Scientist: The target is a Pseudomonas response regulator, apparently just its CheY-like receiver domain, and the site spans helices and neighboring loops. The binder is a nanobody, numbered sequentially rather than by an antibody scheme.

The target sequence is MDGATFKETDVLVKRRVMVVEDEPIIREFVCELLNAEGYEIEDYESADEAFGCLQDHADKIDLLITDIRMPGELDGADLTNLVLDHWPSIRVIVMSGHETPETAGIASRVAFLPKPWSIGQLIDSVYDVTSQPAVTH

The starting nanobody is QVQLQESGGGLVQAGGSLRLSCAASGSISSNNLMGWYRQAPGKEREFVAAIHSSGITAYADSVKGRFTISRDNAKNTVYLQMNSLKPEDTAVYYCAVALLRGENELYWGQGTQVTVSS

Folding the sequences together gives this model.
Amino acid sequence: MDGATFKETDVLVKRRVMVVEDEPIIREFVCELLNAEGYEIEDYESADEAFGCLQDHADKIDLLITDIRMPGELDGADLTNLVLDHWPSIRVIVMSGHETPETAGIASRVAFLPKPWSIGQLIDSVYDVTSQPAVTH
Amino acid sequence: QVQLQESGGGLVQAGGSLRLSCAASGSISSNNLMGWYRQAPGKEREFVAAIHSSGITAYADSVKGRFTISRDNAKNTVYLQMNSLKPEDTAVYYCAVALLRGENELYWGQGTQVTVSS
């Protein structure tokens, strides 16, 4: 991948990331971090709100980042499974402190970011899942 | 256990400045967020600003360009420099610490009143 391709990719395909995190101080930090990296961000404090918005514009979302456990009718594991079922083109990163995808009941393999995560781990995970096309070489 | 003590609130005229401080004591992981929330009368508590232990900051849109958050990691102290204050900045300001580990642990201070008169 040469440098000219990198810049054109950023301009032509603006990656849209949905961040779902119930704690504002953490959610705003993650959003600011990813916005500084050039991602287009929308954020929600609950899986319920996020799911509702996806029914309107899921085709515009490239990546979902969600905690597993959040208050509401849906938690992050529920949201992940619904997204993988309804919109399989959306990539998913799940943040967890104590659970694995298996213990959380997540039906498919997803990118997993265990807590505590570093800034570098978060940025690398997002870059990895949004930069690599589904069609490989 | 984390305990938080805010200081620096008070009464100021619109256009003025205040500097809030919050000292944290107790068991604080090296990877944390310190920050500020505020609650105006009749409103819900809202996020103001945060700073990570690495120094990376985040701000609510309503305060960008006017407020600056900073921290002294050696003292476990966070500061909020508030410039160009407006009457709508009137609120109780709460210090918060989020420990970025297994379960998101969030600790609150008692709050300090900021009143901006026109």

Colleague: Every structure and outcome here is computed, not measured. At the start, binder Leu33, His52 and Ile56 cover a hydrophobic patch formed by target Ile25, Ile26, Phe29, Leu33 and Ile119. Each step is compared with the current lead, the best design so far.

Scientist: What happens with binder isoleucine 56 to tryptophan, in CDR2?

Colleague: It is a far poorer predicted binder. Isoleucine touches target Phe29, Leu33 and Ile119, whereas tryptophan keeps the first two and trades Ile119 for Ala36. The bulky ring may sit poorly in this setting.

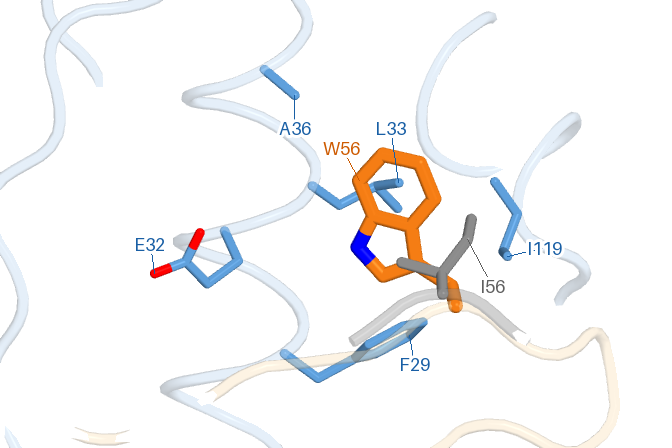
Isoleucine 56 to tryptophan near target Phe29, Leu33 and Ile119, with the old side chain gray, the new one orange and target residues blue. These views use one predicted model apiece and draw its polar contacts as dashes; the discussion ignores those that don't recur across predictions.

Scientist: And leucine 33 to serine in CDR1, with alanine 98 to proline in CDR3?

Colleague: The pair underperforms badly in silico, and no reliable pose emerges. Binder Leu33 rests against target Ile25, Ile26 and Phe29, while Ala98 only grazes the isoleucines. Serine removes hydrophobic surface and proline could distort the loop, but this step cannot separate the two.

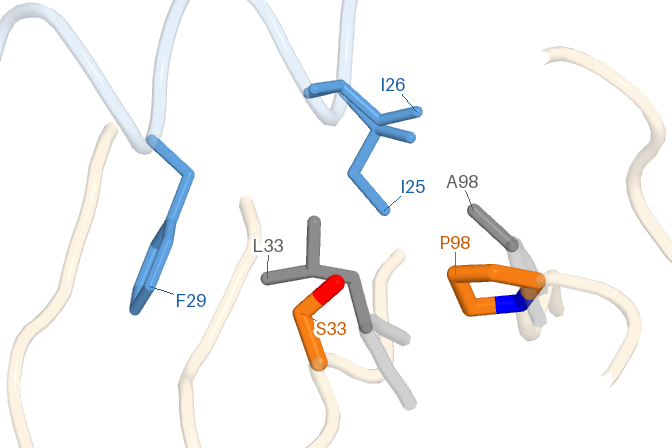
Leucine 33 to serine and alanine 98 to proline, with target Ile25, Ile26 and Phe29.

Scientist: What about leucine 100 to tyrosine, in CDR3?

Colleague: That gives a poorer predicted binder. The side chain leaves target Ile26 for Pro116 and Trp117, and binder Ile56 loses target Leu33. Perhaps the rigid ring cannot reach that loop while also covering the helix.

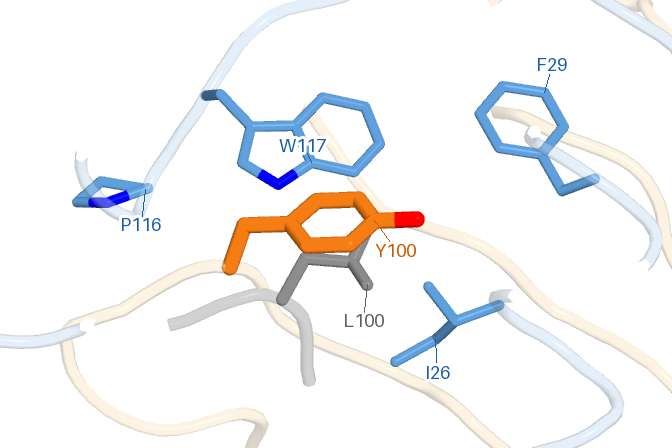
Leucine 100 to tyrosine, with target Ile26, Pro116 and Trp117.

Scientist: And leucine 106 to tyrosine, further along CDR3?

Colleague: It underperforms in silico. Tyrosine keeps the contact with target Glu23 and adds Ile26, but binder Leu100 loses its hold on that isoleucine, suggesting competition for one surface.

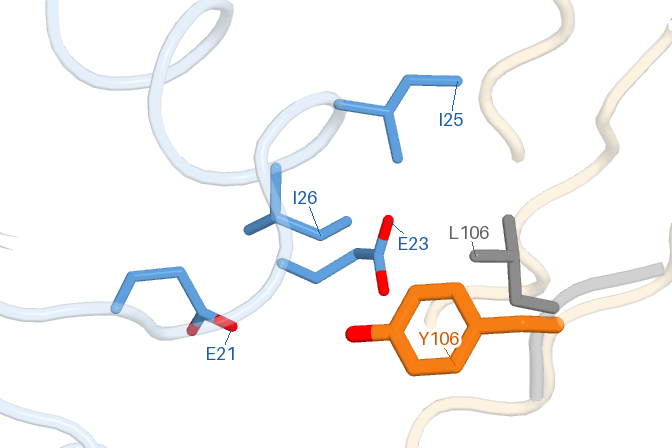
Leucine 106 to tyrosine, with target Glu23 and Ile26.

Scientist: How does glycine 102 to aspartate fare, also in CDR3?

Colleague: It is a better predicted binder and becomes the current lead. Glycine only brushes target Gly97, His98 and Lys115. Aspartate settles against Gly97 and His98 and hydrogen-bonds to the histidine, plausibly anchoring CDR3 at this polar edge.

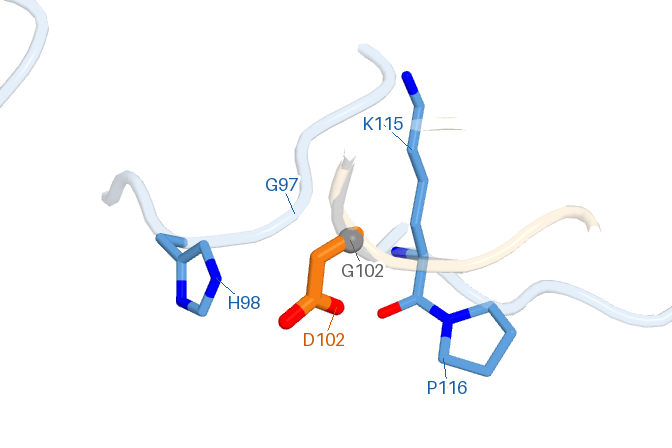
Glycine 102 to aspartate, with target Gly97, His98 and Lys115.

Scientist: What of serine 54 to glutamine in CDR2, with leucine 100 to methionine and leucine 106 to aspartate?

Colleague: Together they outperform the current lead in silico, and all three stay. Where serine hardly reaches target Ile119, glutamine contacts Ser118 and Ile119 and bonds to the latter's backbone. Flexible methionine keeps target Ile26 while adding Lys115, Pro116 and Trp117. Aspartate, however, puts a negative charge beside target Glu23, so it may be a passenger. No single swap can be credited.

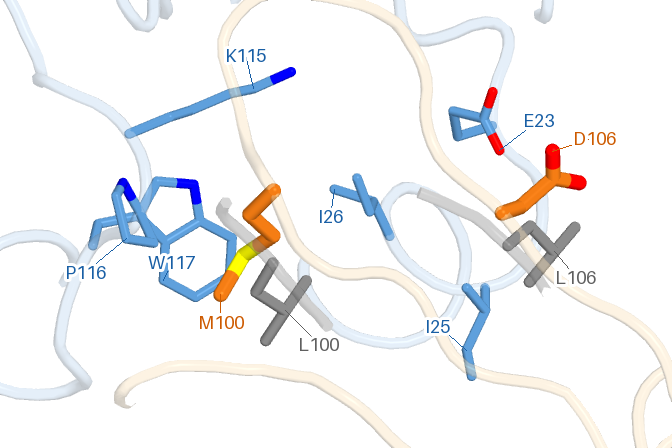
Leucine 100 to methionine and leucine 106 to aspartate, with target Glu23, Ile26, Pro116 and Trp117.

Scientist: And isoleucine 56 to tryptophan with threonine 57 to alanine, both in CDR2?

Colleague: The result is a better predicted binder, so both are carried forward. Isoleucine by now touches only target Phe29 and Ile119; tryptophan keeps both and adds Glu32, Leu33 and Ala36. Binder position 57 loses a marginal contact, while binder Asn104 gains hydrogen bonds to target Glu21, Asp67 and Lys115. Given tryptophan's earlier showing, its fit probably depends on the neighboring alanine, the intervening swaps, or both.

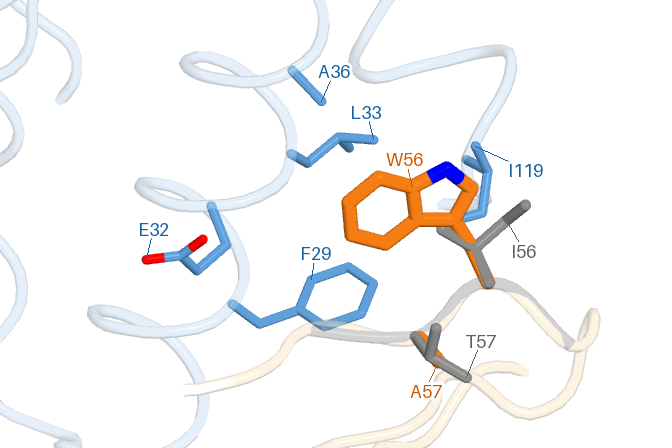
Isoleucine 56 to tryptophan and threonine 57 to alanine, with target Phe29, Glu32, Leu33, Ala36 and Ile119.

Scientist: What does binder leucine 33 to serine do alone?

Colleague: It underperforms severely in silico, again without a dependable pose. This time the serine alone is responsible, probably because a small polar group cannot replace leucine against target Ile25, Ile26 and Phe29.

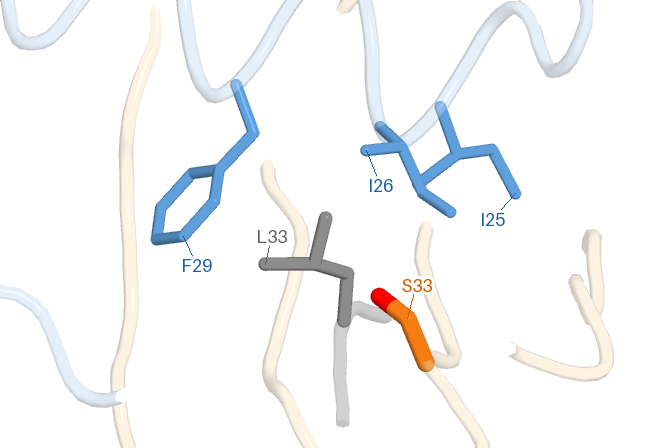
Leucine 33 to serine, with target Ile25, Ile26 and Phe29.

Scientist: And histidine 52 to tyrosine, in CDR2?

Colleague: That makes a much poorer predicted binder. Histidine nestles among target Phe29, Trp117, Ser118 and Ile119, bonding to the Trp117 backbone. Tyrosine keeps the bond but loses the packing against Trp117, and binder Gln54 loses its bond to target Ile119. The larger ring seems to unsettle its neighbors.

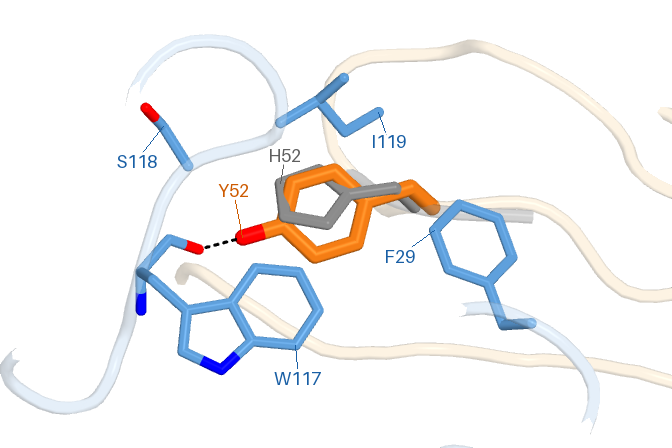
Histidine 52 to tyrosine, with target Phe29, Trp117, Ser118 and Ile119.

Scientist: How about alanine 58 to tryptophan in CDR2, with aspartate 102 to tyrosine?

Colleague: In silico, they underperform by a wide margin. Tryptophan adds target Glu28 to alanine's contacts with Phe29 and Glu32, but the salt bridge from binder Lys64 to target Glu32 disappears. Tyrosine lies against target His98, Lys115 and Pro116 without aspartate's hydrogen bonds. Binder His52 also loses target Trp117. Either swap could be at fault.

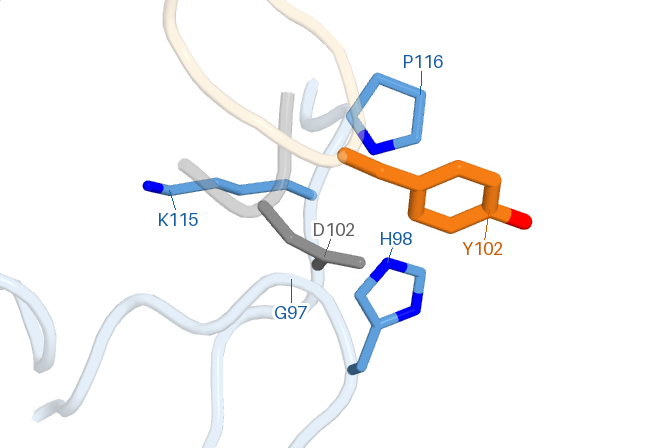
Aspartate 102 to tyrosine, with the old binder overlaid on the new pose, near target Gly97, His98, Lys115 and Pro116.

Scientist: What about serine 30 to phenylalanine in CDR1, histidine 52 to glycine and aspartate 106 to arginine?

Colleague: This is a far poorer predicted binder. Arginine turns the charge conflict with target Glu23 into a salt bridge, and position 30 still just skims target Pro116. Glycine, though, gives up nearly all of histidine's contacts, and binder Gln54 again loses its backbone bond. That gap is the likeliest cause, although it isn't isolated.

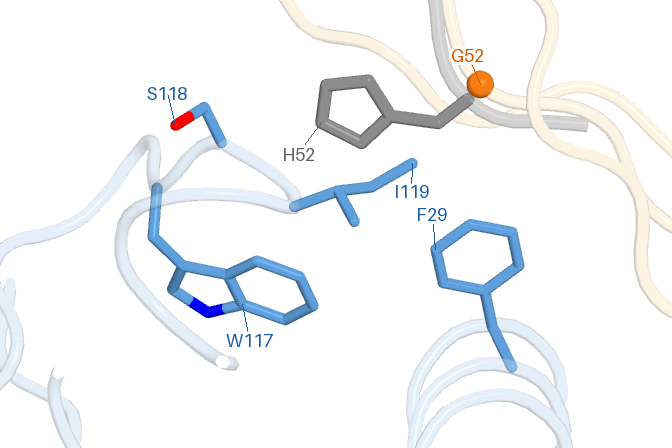
Histidine 52 to glycine, with target Phe29, Trp117, Ser118 and Ile119.

Scientist: And tryptophan 56 to threonine, aspartate 102 to glycine and, also in CDR3, asparagine 104 to threonine?

Colleague: The combination underperforms in silico. Binder Thr56 retains only target Phe29 and Ile119, and glycine drops the bonds to target Gly97 and His98. Binder Thr104 bonds to target Asp22 and Glu23 instead of Glu21, Asp67 and Lys115. Any of these changes might contribute.

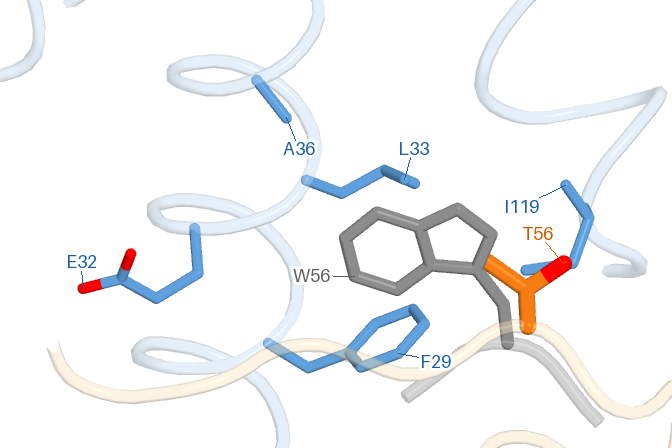
Tryptophan 56 to threonine, with target Phe29, Leu33 and Ile119.

Scientist: What comes of tryptophan 56 to phenylalanine, with glutamate 105 to leucine in CDR3?

Colleague: It performs about equally in silico, so the current lead stays. Phenylalanine loses target Ile119 but still covers Phe29, Glu32, Leu33 and Ala36, while binder position 105 remains peripheral. A smaller aromatic ring may be enough for this helix.

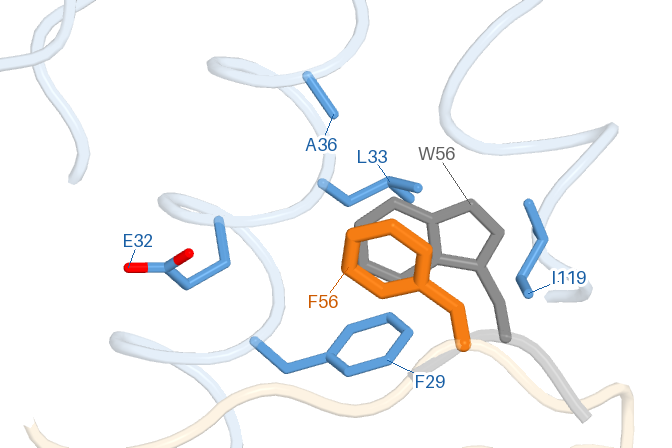
Tryptophan 56 to phenylalanine, with target Phe29, Glu32, Leu33, Ala36 and Ile119.

Scientist: And asparagine 31 to serine in CDR1, with aspartate 106 to asparagine?

Colleague: That is a comparable predicted binder, and neither swap is kept. Serine gives up contacts with target Pro116 and Trp117, including a backbone hydrogen bond, while asparagine removes the like charge near target Glu23. The effects may cancel, or both may be small.

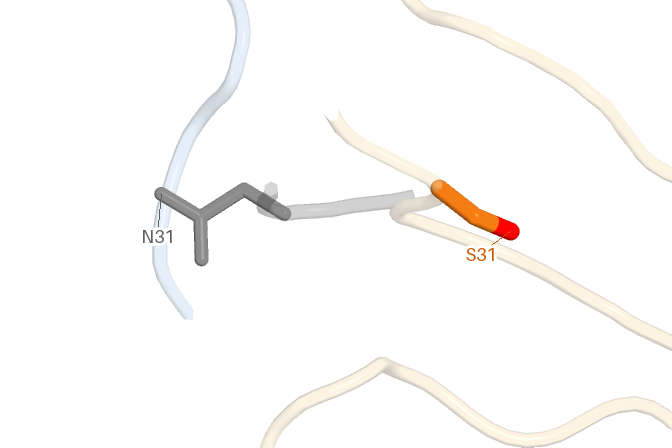
Asparagine 31 to serine, with the old binder overlaid on the new pose and no target residue close enough to draw.

Scientist: How do serine 30 to glycine, asparagine 31 to valine and aspartate 102 to threonine fare?

Colleague: They roughly tie in silico and are not adopted. Glycine loses a faint contact with target Pro116, valine touches that proline without asparagine's hydrogen bond, and threonine loses the bonds to target Gly97 and His98. The contacts don't explain why this costs so little.

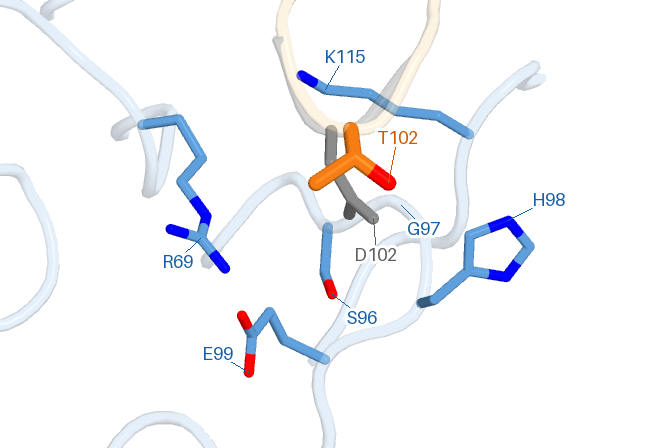
Aspartate 102 to threonine, with target Arg69, Gly97, His98 and Lys115.

Scientist: What about binder leucine 33 to methionine?

Colleague: It is a poorer predicted binder. Methionine keeps target Ile25, Ile26 and Phe29 and adds Trp117, but binder Asn104 loses its bonds to target Glu21, Asp67 and Lys115. The longer chain may nudge CDR3 out of place.

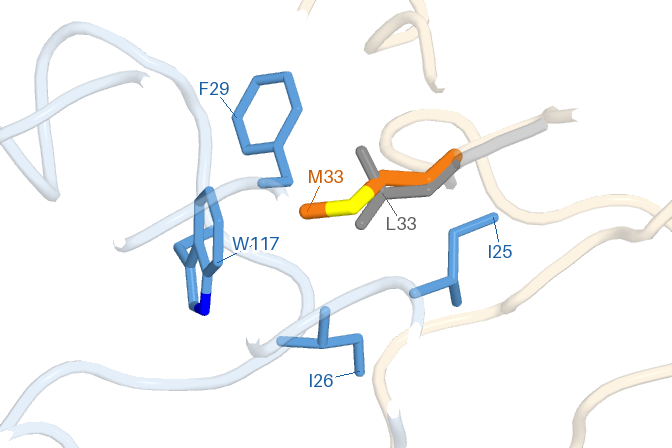
Leucine 33 to methionine, with target Ile25, Ile26, Phe29 and Trp117.

Scientist: And tryptophan 56 to leucine?

Colleague: That swap underperforms in silico. Leucine holds target Leu33 and Ile119 but loses Phe29, Glu32 and Ala36. Hydrophobicity alone seems insufficient here, since a broad ring covers more of the helix.

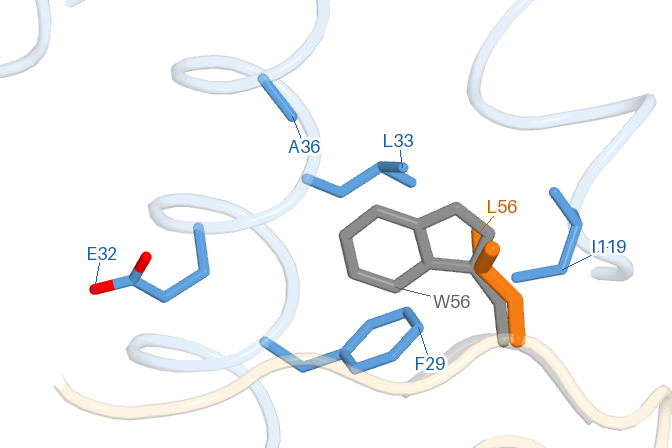
Tryptophan 56 to leucine, with target Phe29, Glu32, Leu33, Ala36 and Ile119.

Scientist: Which design is best overall?

Colleague: The one carrying Gln54, Trp56, Ala57, Met100, Asp102 and Asp106. It is a far better predicted binder than the start, with a confidently modelled interface.

Its sequence is QVQLQESGGGLVQAGGSLRLSCAASGSISSNNLMGWYRQAPGKEREFVAAIHSQGWAAYADSVKGRFTISRDNAKNTVYLQMNSLKPEDTAVYYCAVALMRDENEDYWGQGTQVTVSS

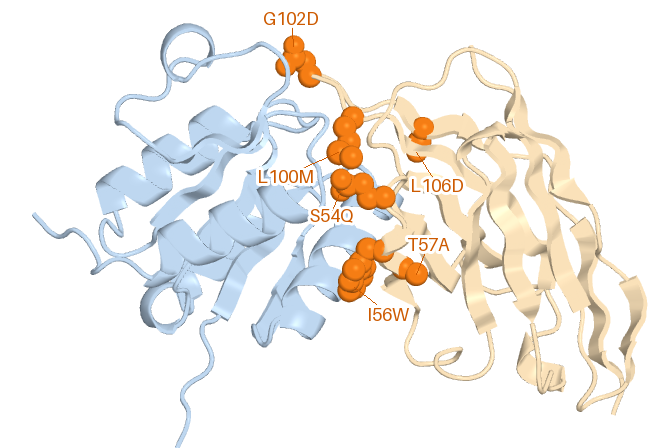
The final complex, with the target pale blue, the binder pale orange and side chains that differ from the start as orange spheres.

Scientist: So what does this target want from a binder?

Colleague: The predictions favor a closely fitted center: leucine at binder position 33 against target Ile25, Ile26 and Phe29, and histidine at 52 beside target Trp117. At binder position 56 they favor an aromatic ring along the helix, though only in the later sequence context.

Around that center, the favored design has flexible Met100 against the target's Lys115 to Trp117 loop, and hydrogen-bonding side chains at binder positions 54, 102 and 104. Of these, only Asp102 shows a gain on its own, and even it is replaceable in one combination. Binder positions 30, 31 and 105 look more tolerant.

The predictions argue against serine or methionine at binder position 33, tyrosine or probably glycine at 52, leucine at 56 and, at least in the starting design, tyrosine at 100 or 106. Above all, they disfavor gaining a contact at the expense of the central packing and its neighboring hydrogen bonds.